# Antibody variants against a heavy-metal-associated domain-containing protein

The target is a heavy-metal-associated domain-containing protein from Bacillaceae.

Target sequence: METRKISIVNLASQEDAEKVKQVLRDVWGIRGVDINVDKREAIVSFDAKAASFIDFQQAIADCGYQLENPEGDIKQDEF

Starting antibody Fv, numbered sequentially along each chain: VH: QVQLVQSGAEVKKPGASVKVSCKASGYTLTSRIVHWVRQAPGQGLEWMGYITTSTGRTKYNEKFKGKATMTSDTSASTAYMELSSLRSDDTAVYYCARNRQDENYFAYWGQGTTVTVSS VL: DIVMTQSPSTLSASVGDRVTITCKASQSVDNYLAWYQQKPGKAPKLLISDATTLQSGVPSRFSGSGSGTEFTLTISSLQPDDFATYFCQQSADATITFGQGTKLEIK

Predicted starting complex, target first:
């Protein structure tokens, strides 16, 4: 099991937090999600053999949120 | 609470295609991930892949790439699997299955769709 | 792919017997293992998750044990409703795989 932090530039509201949380919970291998709007962070715990950290980052980017300093080749629109 | 209802049995000739549907009824704490599992007559279970219905993201078992195509209609709470270029060894029961959120096990199963391929 | 091997393939037993079914993984799956029961013409039913966690509504005579590469499903006192085929399943890898099944038949 692995726990990682994702920084999200445009995470501004509790509505954003709920959307991001649900998007992350829809990635296969997820075991836990915690969202901190004030810090603009998501914490993911996941099965590292079944999923890659890239999968969680890409899921957030795919729903329109901008990642800060992502790891790997993440495709996202720039602000 | 969760029920997965699949489309009815199909009889097809070799070379045809078939599209199986899986509709979730009831609301639930299940994830948005739909897995497809096949079971040939008298055989065990074989995982085919999944689709995340909210985004359309897919992952296929390599054995079924090119054979199976998974799609979804989020507004209808329905996942689809199309099998192309059917052969007699595609005869099987095809199940959809879903996990509970944050779990990697199939807590919810459709009733299965029997696809029979014969000349 | 992680190969899951069940034994025995077929097991004959009587009501009241204690039954043990084993599942071996070709490499460690930690505790990411489930057991399913399947009756003829029906979808599989999840019995046990995470190797040992009994699902709600599943009788307490069912139990799971093991970790890593060897796992056991035990039925402490067999009942008529328990005659079925049982599958293990690993989810420790990107490709999900099942055991070949164990058919539990009435003696």
């Amino acid at each position: 099991m692995e726990t990682r932090k994702i920084s999200i530039v445009n995470l501004a509201s509790q509505e954003d937090a709920e959307k991001v949380k649900q998007v992350l919970r829809d990635v296969w291998g997820i075991r836990g999600v915690d969202i901190n709007v004030d810090k603009r962070e998501a914490i993911v715990s996941f099965d590292a053999k079944a999923a890659s950290f890239i999968d969680f980052q890409q899921a957030i980017a795919d729903c329109g949120y901008q990642l800060e300093n992502p790891e790997g080749d993440i495709k996202q629109d720039e602000f | 609470q969760v029920q997965l209802v699949q489309s009815g049995a199909e009889v097809k000739k070799p070379g045809a295609s078939v599209k199986v549907s899986c509709k979730a009824s009831g609301y639930t704490l299940t994830s948005r991930i739909v897995h497809w599992v096949r079971q040939a007559p008298g055989q065990g279970l074989e995982w085919m892949g999944y689709i995340t219905t909210s985004t359309g993201r897919t992952k296929y078992n390599e054995k079924f790439k090119g054979k199976a195509t998974m799609t979804s209609d989020t507004s209808a709470s329905t996942a689809y699997m199309e099998l192309s270029s059917l052969r007699s060894d595609d005869t099987a029961v095809y199940y959809c299955a879903r996990n509970r959120q944050d779990e990697n096990y199939f807590a919810y199963w459709g009733q299965g769709t029997t696809v029979t391929v014969s000349s | 792919d992680i190969v899951m091997t069940q034994s025995p393939s077929t097991l004959s037993a009587s009501v009241g017997d204690r039954v043990t079914i084993t599942c071996k993984a070709s490499q460690s799956v930690d505790n990411y293992l489930a057991w399913y029961q399947q009756k003829p013409g029906k979808a599989p039913k999840l019995l046990i998750s995470d190797a040992t966690t009994l699902q709600s509504g599943v009788p307490s005579r069912f139990s799971g044990s093991g970790s890593g590469t060897e796992f056991t499903l035990t039925i402490s006192s067999l009942q008529p409703d328990d005659f079925a085929t049982y599958f293990c399943q690993q989810s420790a890898d990107a490709t999900i795989t099942f055991g070949q099944g164990t058919k539990l038949e009435i003696k």

All structures and outcomes here are computed predictions, not measurements, and real binding may differ.

1. Where does the heavy-chain D102E variant land relative to the starting design? Prediction: above it. In CDR-H3, D102 forms a salt bridge with target R25 and rests against target R31. Glutamate keeps both contacts and also reaches target G32, plausibly because it carries the same charge on a longer side chain. Elsewhere, light-chain A94 gains a backbone hydrogen bond with target K49, while heavy-chain N104 and light-chain Y32 lose hydrogen bonds to target D47. This variant becomes the incumbent, the design on which further mutations are made.

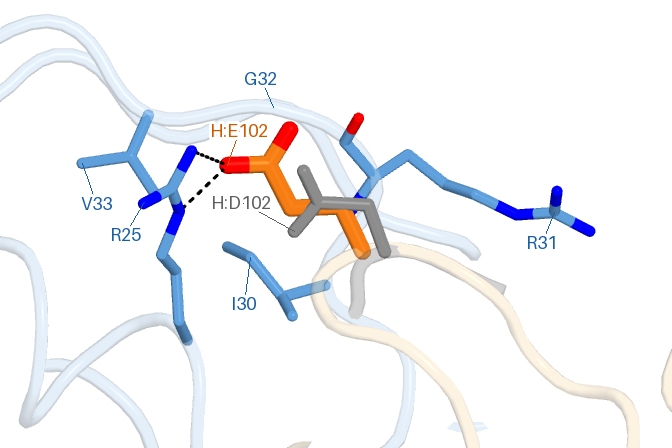
Heavy-chain D102E is shown near target R25, R31 and G32, with the old side chain gray, the new one orange and target residues blue. Here and below, any dashes link polar atoms that lie close in one sampled model; the description keeps to bonds found in a majority of the models.

2. Could heavy-chain E102V weaken the interaction with the target? Prediction: yes, it likely does. Valine lies against target R25, I30 and R31, but cannot form glutamate's salt bridge with R25. A new salt bridge between heavy-chain R57 and target D55 apparently fails to compensate, suggesting that this arginine-rich patch prefers an acidic partner. E102 stays.

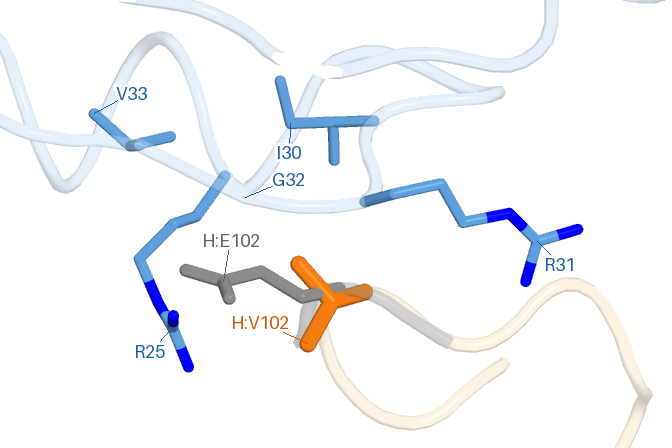
Heavy-chain E102V is shown with target R25, I30 and R31.

3. Is the variant with heavy-chain N99D and light-chain D93T expected to bind more tightly than the incumbent? Prediction: no, far less tightly. In the incumbent, N99 in CDR-H3 sits against target W28, while D93 in CDR-L3 only grazes target K49 and A50. The variant cannot be placed reliably on the target, so its contacts are unknown. Burying a charge beside the tryptophan could be costly, but neither mutation is tested alone. Both are dropped.

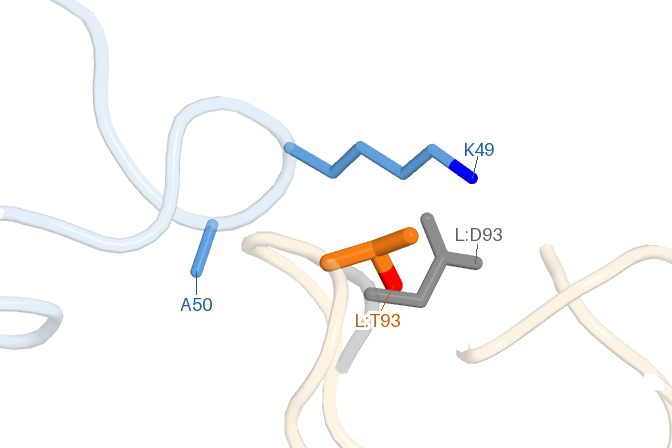
Light-chain D93T is shown with target K49 and A50.

4. Does light-chain A94I represent an improvement in modelled binding? Prediction: no, it is neither better nor worse. A94 in CDR-L3 shares a backbone hydrogen bond with target K49. Isoleucine loses that bond and only brushes target K49 and A50, so its extra bulk seems to find little use in this setting. The incumbent stands.

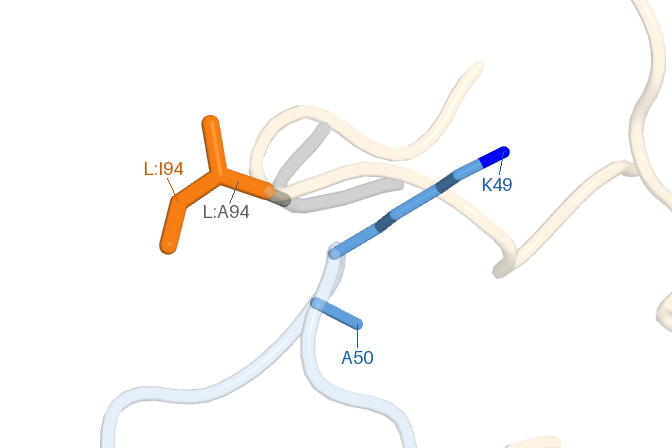
Light-chain A94I is shown beside target K49 and A50.

5. Weaker or stronger: the binder with heavy-chain N104A? Prediction: neither. Alanine touches target W28 from CDR-H3, as asparagine does, and heavy-chain S54 gains a hydrogen bond to target D26. The amide at position 104 appears dispensable, but removing it brings no advantage and N104 stays.

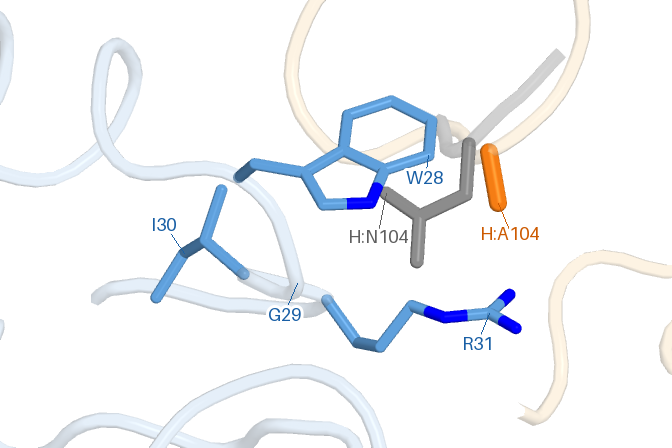
Heavy-chain N104A is shown with target W28, G29, I30 and R31.

6. Where does the heavy-chain S54N variant land relative to the incumbent? Prediction: below it. S54 in CDR-H2 has only marginal contact with target D26, whereas asparagine meets target D62 and hydrogen-bonds to it. The binder shifts, with heavy-chain T55, R57 and E102 making new contacts with target Q58, I54 and R25, respectively. Meanwhile, heavy-chain R32 loses its backbone hydrogen bond to target D26, and heavy-chain I33 and Y50 lose their packing against target D26 and W28, respectively. Those losses probably outweigh the gains, and the mutation is discarded.

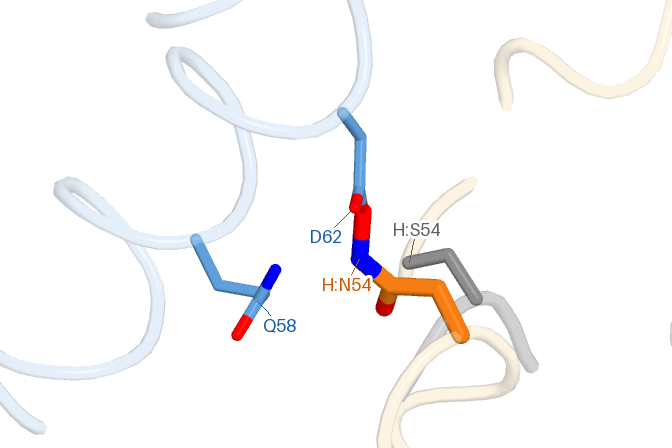
Heavy-chain S54N is shown with target Q58 and D62, with the old binder laid onto the new pose.

7. Could heavy-chain S31N and R32K together weaken the interaction? Prediction: yes, they likely do. Both sit in CDR-H1, where residue 31 skims target D26 before and after. K32 still touches D26 but lacks arginine's salt bridge and backbone hydrogen bond. This looser hold may explain the decline, despite new hydrogen bonds from heavy-chain Q101 and N104 to target D26 and G29, and new contact between heavy-chain F106 and target W28. Neither mutation can be blamed alone, and the pair is dropped.

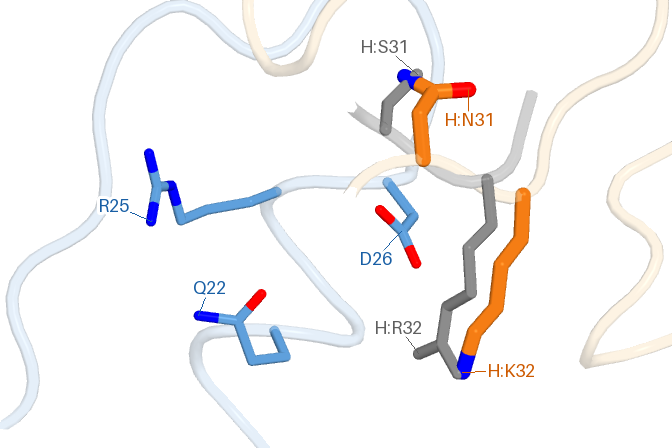
Heavy-chain S31N and R32K are shown with target Q22, R25 and D26.

8. Is the heavy-chain I33L variant expected to bind more tightly than the incumbent? Prediction: yes, more tightly. I33 in CDR-H1 contacts target D26 and W28, while leucine contacts only W28. Heavy-chain Q101 gains a hydrogen bond to target D26, and heavy-chain N104 gains one to the backbone of target G29. Leucine branches farther from the backbone than isoleucine, which may suit the tryptophan and let neighboring polar groups settle. I33L joins the incumbent.

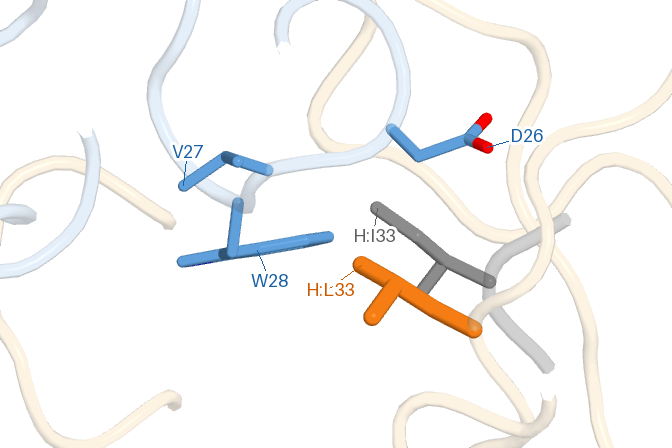
Heavy-chain I33L is shown with target D26, V27 and W28.

9. Does light-chain D93G improve modelled binding? Prediction: no, it is a regression. Both residues make only glancing contact with target K49 and A50, so the contacts do not explain the result. Glycine might loosen CDR-L3, or the lost charge might reduce a longer-range attraction to the lysine. D93 stays.

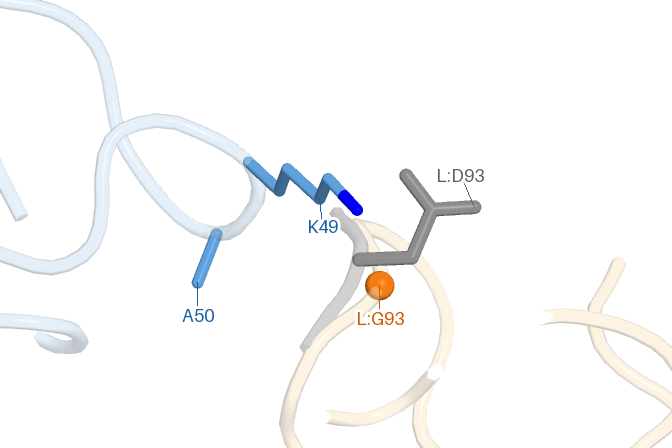
Light-chain D93G is shown near target K49 and A50.

10. Weaker or stronger: the binder with heavy-chain L29S and R32K? Prediction: stronger. Residue 29 in CDR-H1 has no lasting target contact in either form. K32 gives up the salt bridge with target D26 but keeps the packing and, unlike in variant 7, the backbone hydrogen bond. No new contact accounts for the gain, though a change in loop shape is possible. The salt bridge appears dispensable here, and both mutations enter the incumbent with their separate contributions unknown.

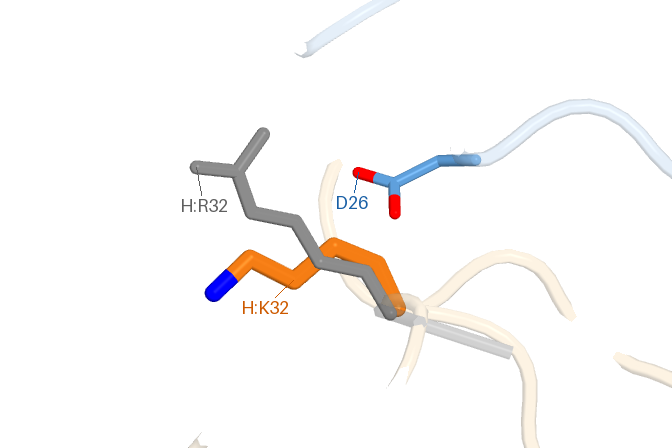
Heavy-chain R32K is shown beside target D26.

11. Where does the variant with heavy-chain T28G and light-chain A94I land relative to the incumbent? Prediction: on par. Neither threonine nor glycine at this CDR-H1 position engages the target consistently. I94 keeps alanine's backbone hydrogen bond with target K49 but adds nothing through its side chain. The unchanged contacts fit the outcome, and the incumbent stands.

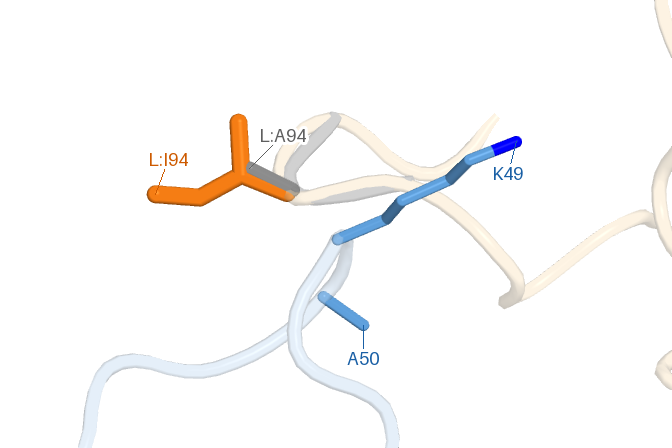
Light-chain A94I is shown with target K49 and A50.

12. Could light-chain Q27W and D50Q weaken the interaction? Prediction: yes, they probably do. Residue 27 in CDR-L1 hardly reaches target K49 as either glutamine or tryptophan. In CDR-L2, D50 forms a salt bridge with target R31, whereas neutral glutamine finds no stable contact. Heavy-chain N104 also loses a hydrogen bond to target D47 that is present in the incumbent. Losing these contacts with nothing in return is a plausible cause, although the tryptophan may contribute. Neither mutation is kept.

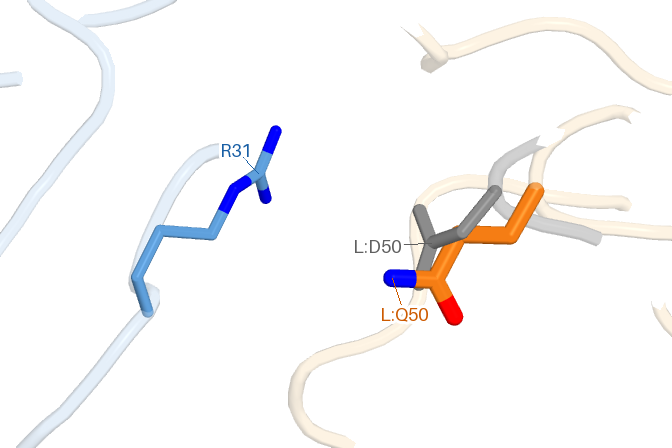
Light-chain D50Q is shown with target R31.

13. Is the variant with light-chain A94I and I96P expected to bind more tightly than the incumbent? Prediction: yes, more tightly. P96 preserves isoleucine's contact with target W28. I94 keeps the backbone bond with target K49, adds a hydrogen bond from its backbone to target W28 and nestles against target A50 and A51. Heavy-chain F106 also meets W28, and the backbone of light-chain S91 bonds to target R31. In exchange, light-chain D50 loses its salt bridge with target R31, and heavy-chain N104 its bond to target D47. Since A94I brings no gain in variants 4 and 11, proline may shape CDR-L3 so that I94 can pack, though I96P is not tested alone. Both join the incumbent.

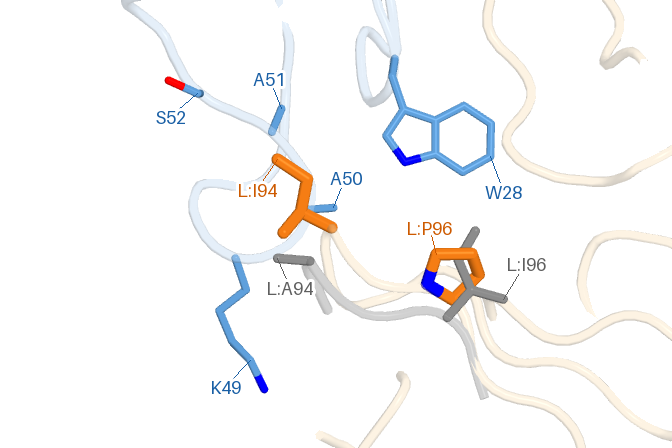
Light-chain A94I and I96P are shown with target W28, K49, A50 and A51.

14. Do light-chain Y32E and D93E represent an improvement in modelled binding? Prediction: no, it stays about the same. Y32 in CDR-L1 lies against target R31 and D47 and hydrogen-bonds to D47. Glutamate trades these contacts for a salt bridge with R31, which also gains a hydrogen bond with heavy-chain N104. E93, like D93, only grazes target K49 and A50. The exchanges seem to balance, and the incumbent is retained.

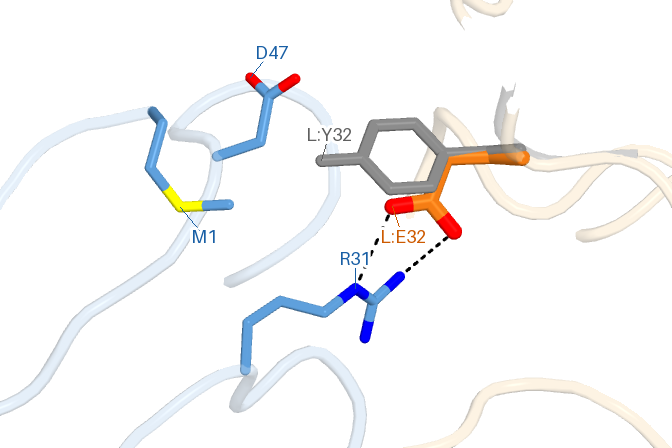
Light-chain Y32E is shown with target M1, R31 and D47.

15. Weaker or stronger: the binder with heavy-chain N104S? Prediction: neither. Serine stays against target W28 and hydrogen-bonds to target R31 in place of the G29 backbone. Heavy-chain R57 also comes near the like charge of target K75. Together with the alanine variant, this suggests that position 104 accepts several small side chains. N104 stays.

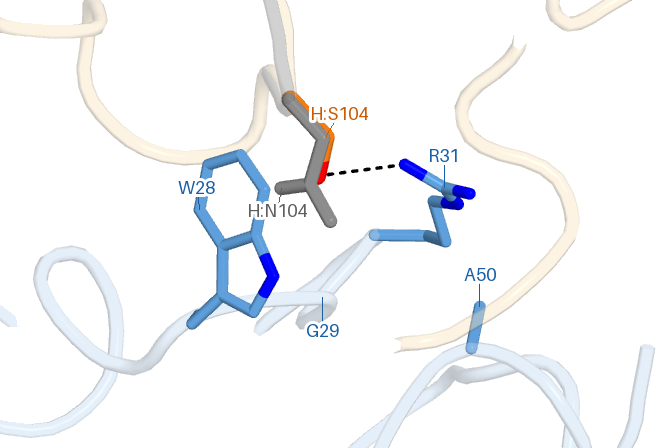
Heavy-chain N104S is shown with target W28, G29 and R31.

16. Where does the heavy-chain F106H variant land relative to the incumbent? Prediction: below it. F106 in CDR-H3 presses against target W28, while the smaller, more polar histidine makes no persistent target contact. Light-chain S91 loses its backbone bond to target R31, and light-chain I94 loses both its bond to target W28 and its packing with target A50. Phenylalanine may therefore help seat the target against CDR-L3 as well. F106 stays.

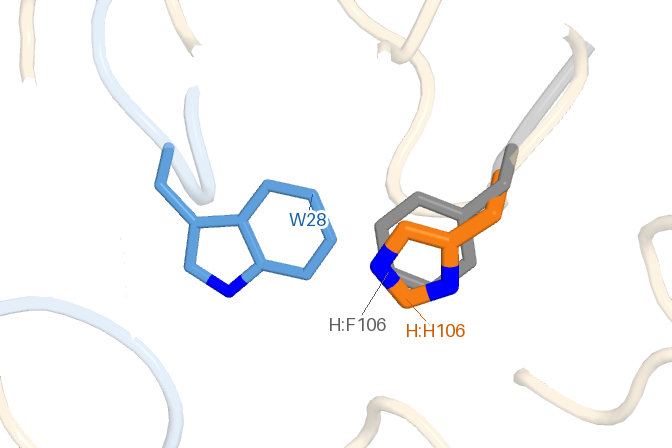
Heavy-chain F106H is shown beside target W28.

17. Could heavy-chain T55S weaken the interaction? Prediction: unlikely; it should stay similar. Threonine and serine both touch target D62 from CDR-H2, so the extra methyl group seems to matter little. Heavy-chain Q101 gains a hydrogen bond to the backbone of target Q22 without evident benefit. The incumbent is unchanged.

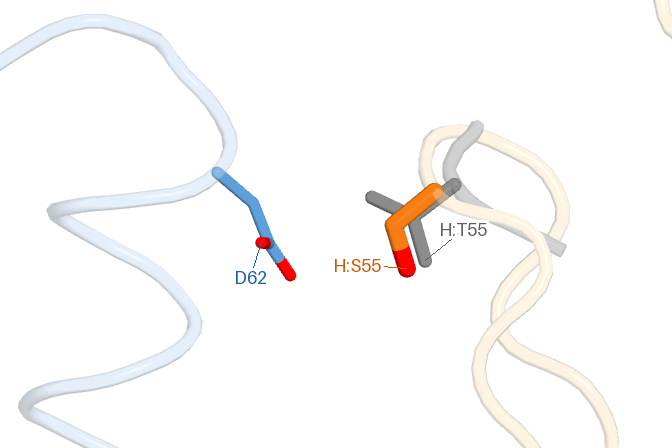
Heavy-chain T55S is shown with target D62.

18. Is the heavy-chain N104Y variant expected to bind more tightly than the incumbent? Prediction: no, far less tightly. Asparagine touches target W28 and bonds to the G29 backbone, while tyrosine spreads across target W28, G29, I30 and R31 and bonds to the I30 backbone. Heavy-chain Q101 gains a bond to the backbone of target Q22, but light-chain I94 loses its bond to target W28 and its contact with target A51. Given that alanine and serine are tolerated, the large ring probably crowds the site and disturbs CDR-L3 despite its own added contacts. The mutation is discarded.

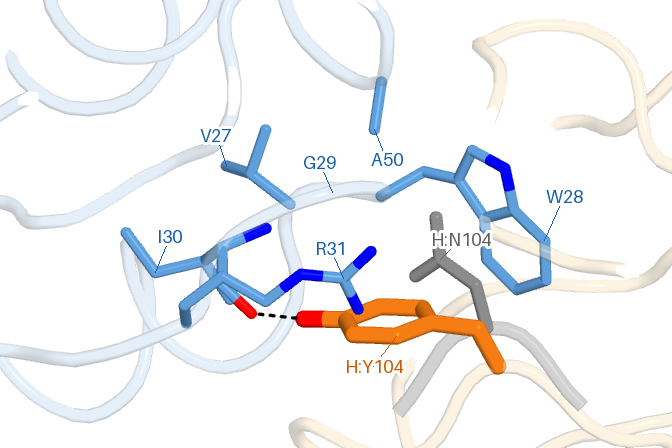
Heavy-chain N104Y is shown with target W28, G29, I30 and R31.

The best design overall is variant 13, which carries heavy-chain L29S, R32K, I33L and D102E with light-chain A94I and I96P. It is predicted to be far better than the starting design, and its interface is modelled with confidence.

Final sequence: VH: QVQLVQSGAEVKKPGASVKVSCKASGYTSTSKLVHWVRQAPGQGLEWMGYITTSTGRTKYNEKFKGKATMTSDTSASTAYMELSSLRSDDTAVYYCARNRQEENYFAYWGQGTTVTVSS VL: DIVMTQSPSTLSASVGDRVTITCKASQSVDNYLAWYQQKPGKAPKLLISDATTLQSGVPSRFSGSGSGTEFTLTISSLQPDDFATYFCQQSADITPTFGQGTKLEIK

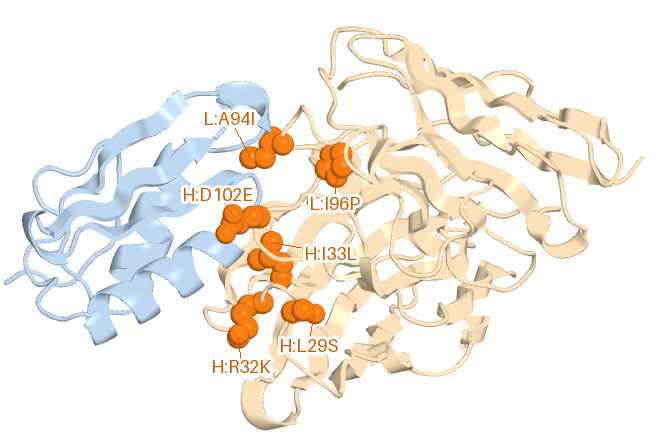
The whole final complex is shown with the target pale blue, the binder pale orange and the side chains that differ from the start as orange spheres.

The predictions favor, above all, a snug, uncharged enclosure for target W28. Heavy-chain L33, H35, Y50, N99, N104 and F106 form it together with light-chain P96. Within the heavy chain, leucine is preferred to isoleucine at 33, phenylalanine to histidine at 106, and a small residue to tyrosine at 104. In the light chain, I94 paired with P96 provides backbone hydrogen bonds to target W28 and K49 and nonpolar contact with target A50 and A51.

Around this center, the predictions favor polar partners for the target's charges. Heavy-chain 102 does best as glutamate facing target R25, while heavy-chain Q101 and the backbone of heavy-chain K32 hold target D26. Light-chain 32 can meet target R31 with either tyrosine or glutamate. Heavy-chain R57 and K59 form salt bridges with target D62 and D55, although no variant tests them directly.

The changes to avoid are bulk at heavy-chain 104, loss of the acid at heavy-chain 102, histidine at heavy-chain 106, asparagine at heavy-chain 54 and glycine at light-chain 93. Heavy-chain S31N and N99D and light-chain Q27W, D50Q and D93T are also suspect, but each appears only as part of a pair. Across these predictions, added contacts tend to help only when the fit around target W28 and the backbone hydrogen bond to target D26 survive.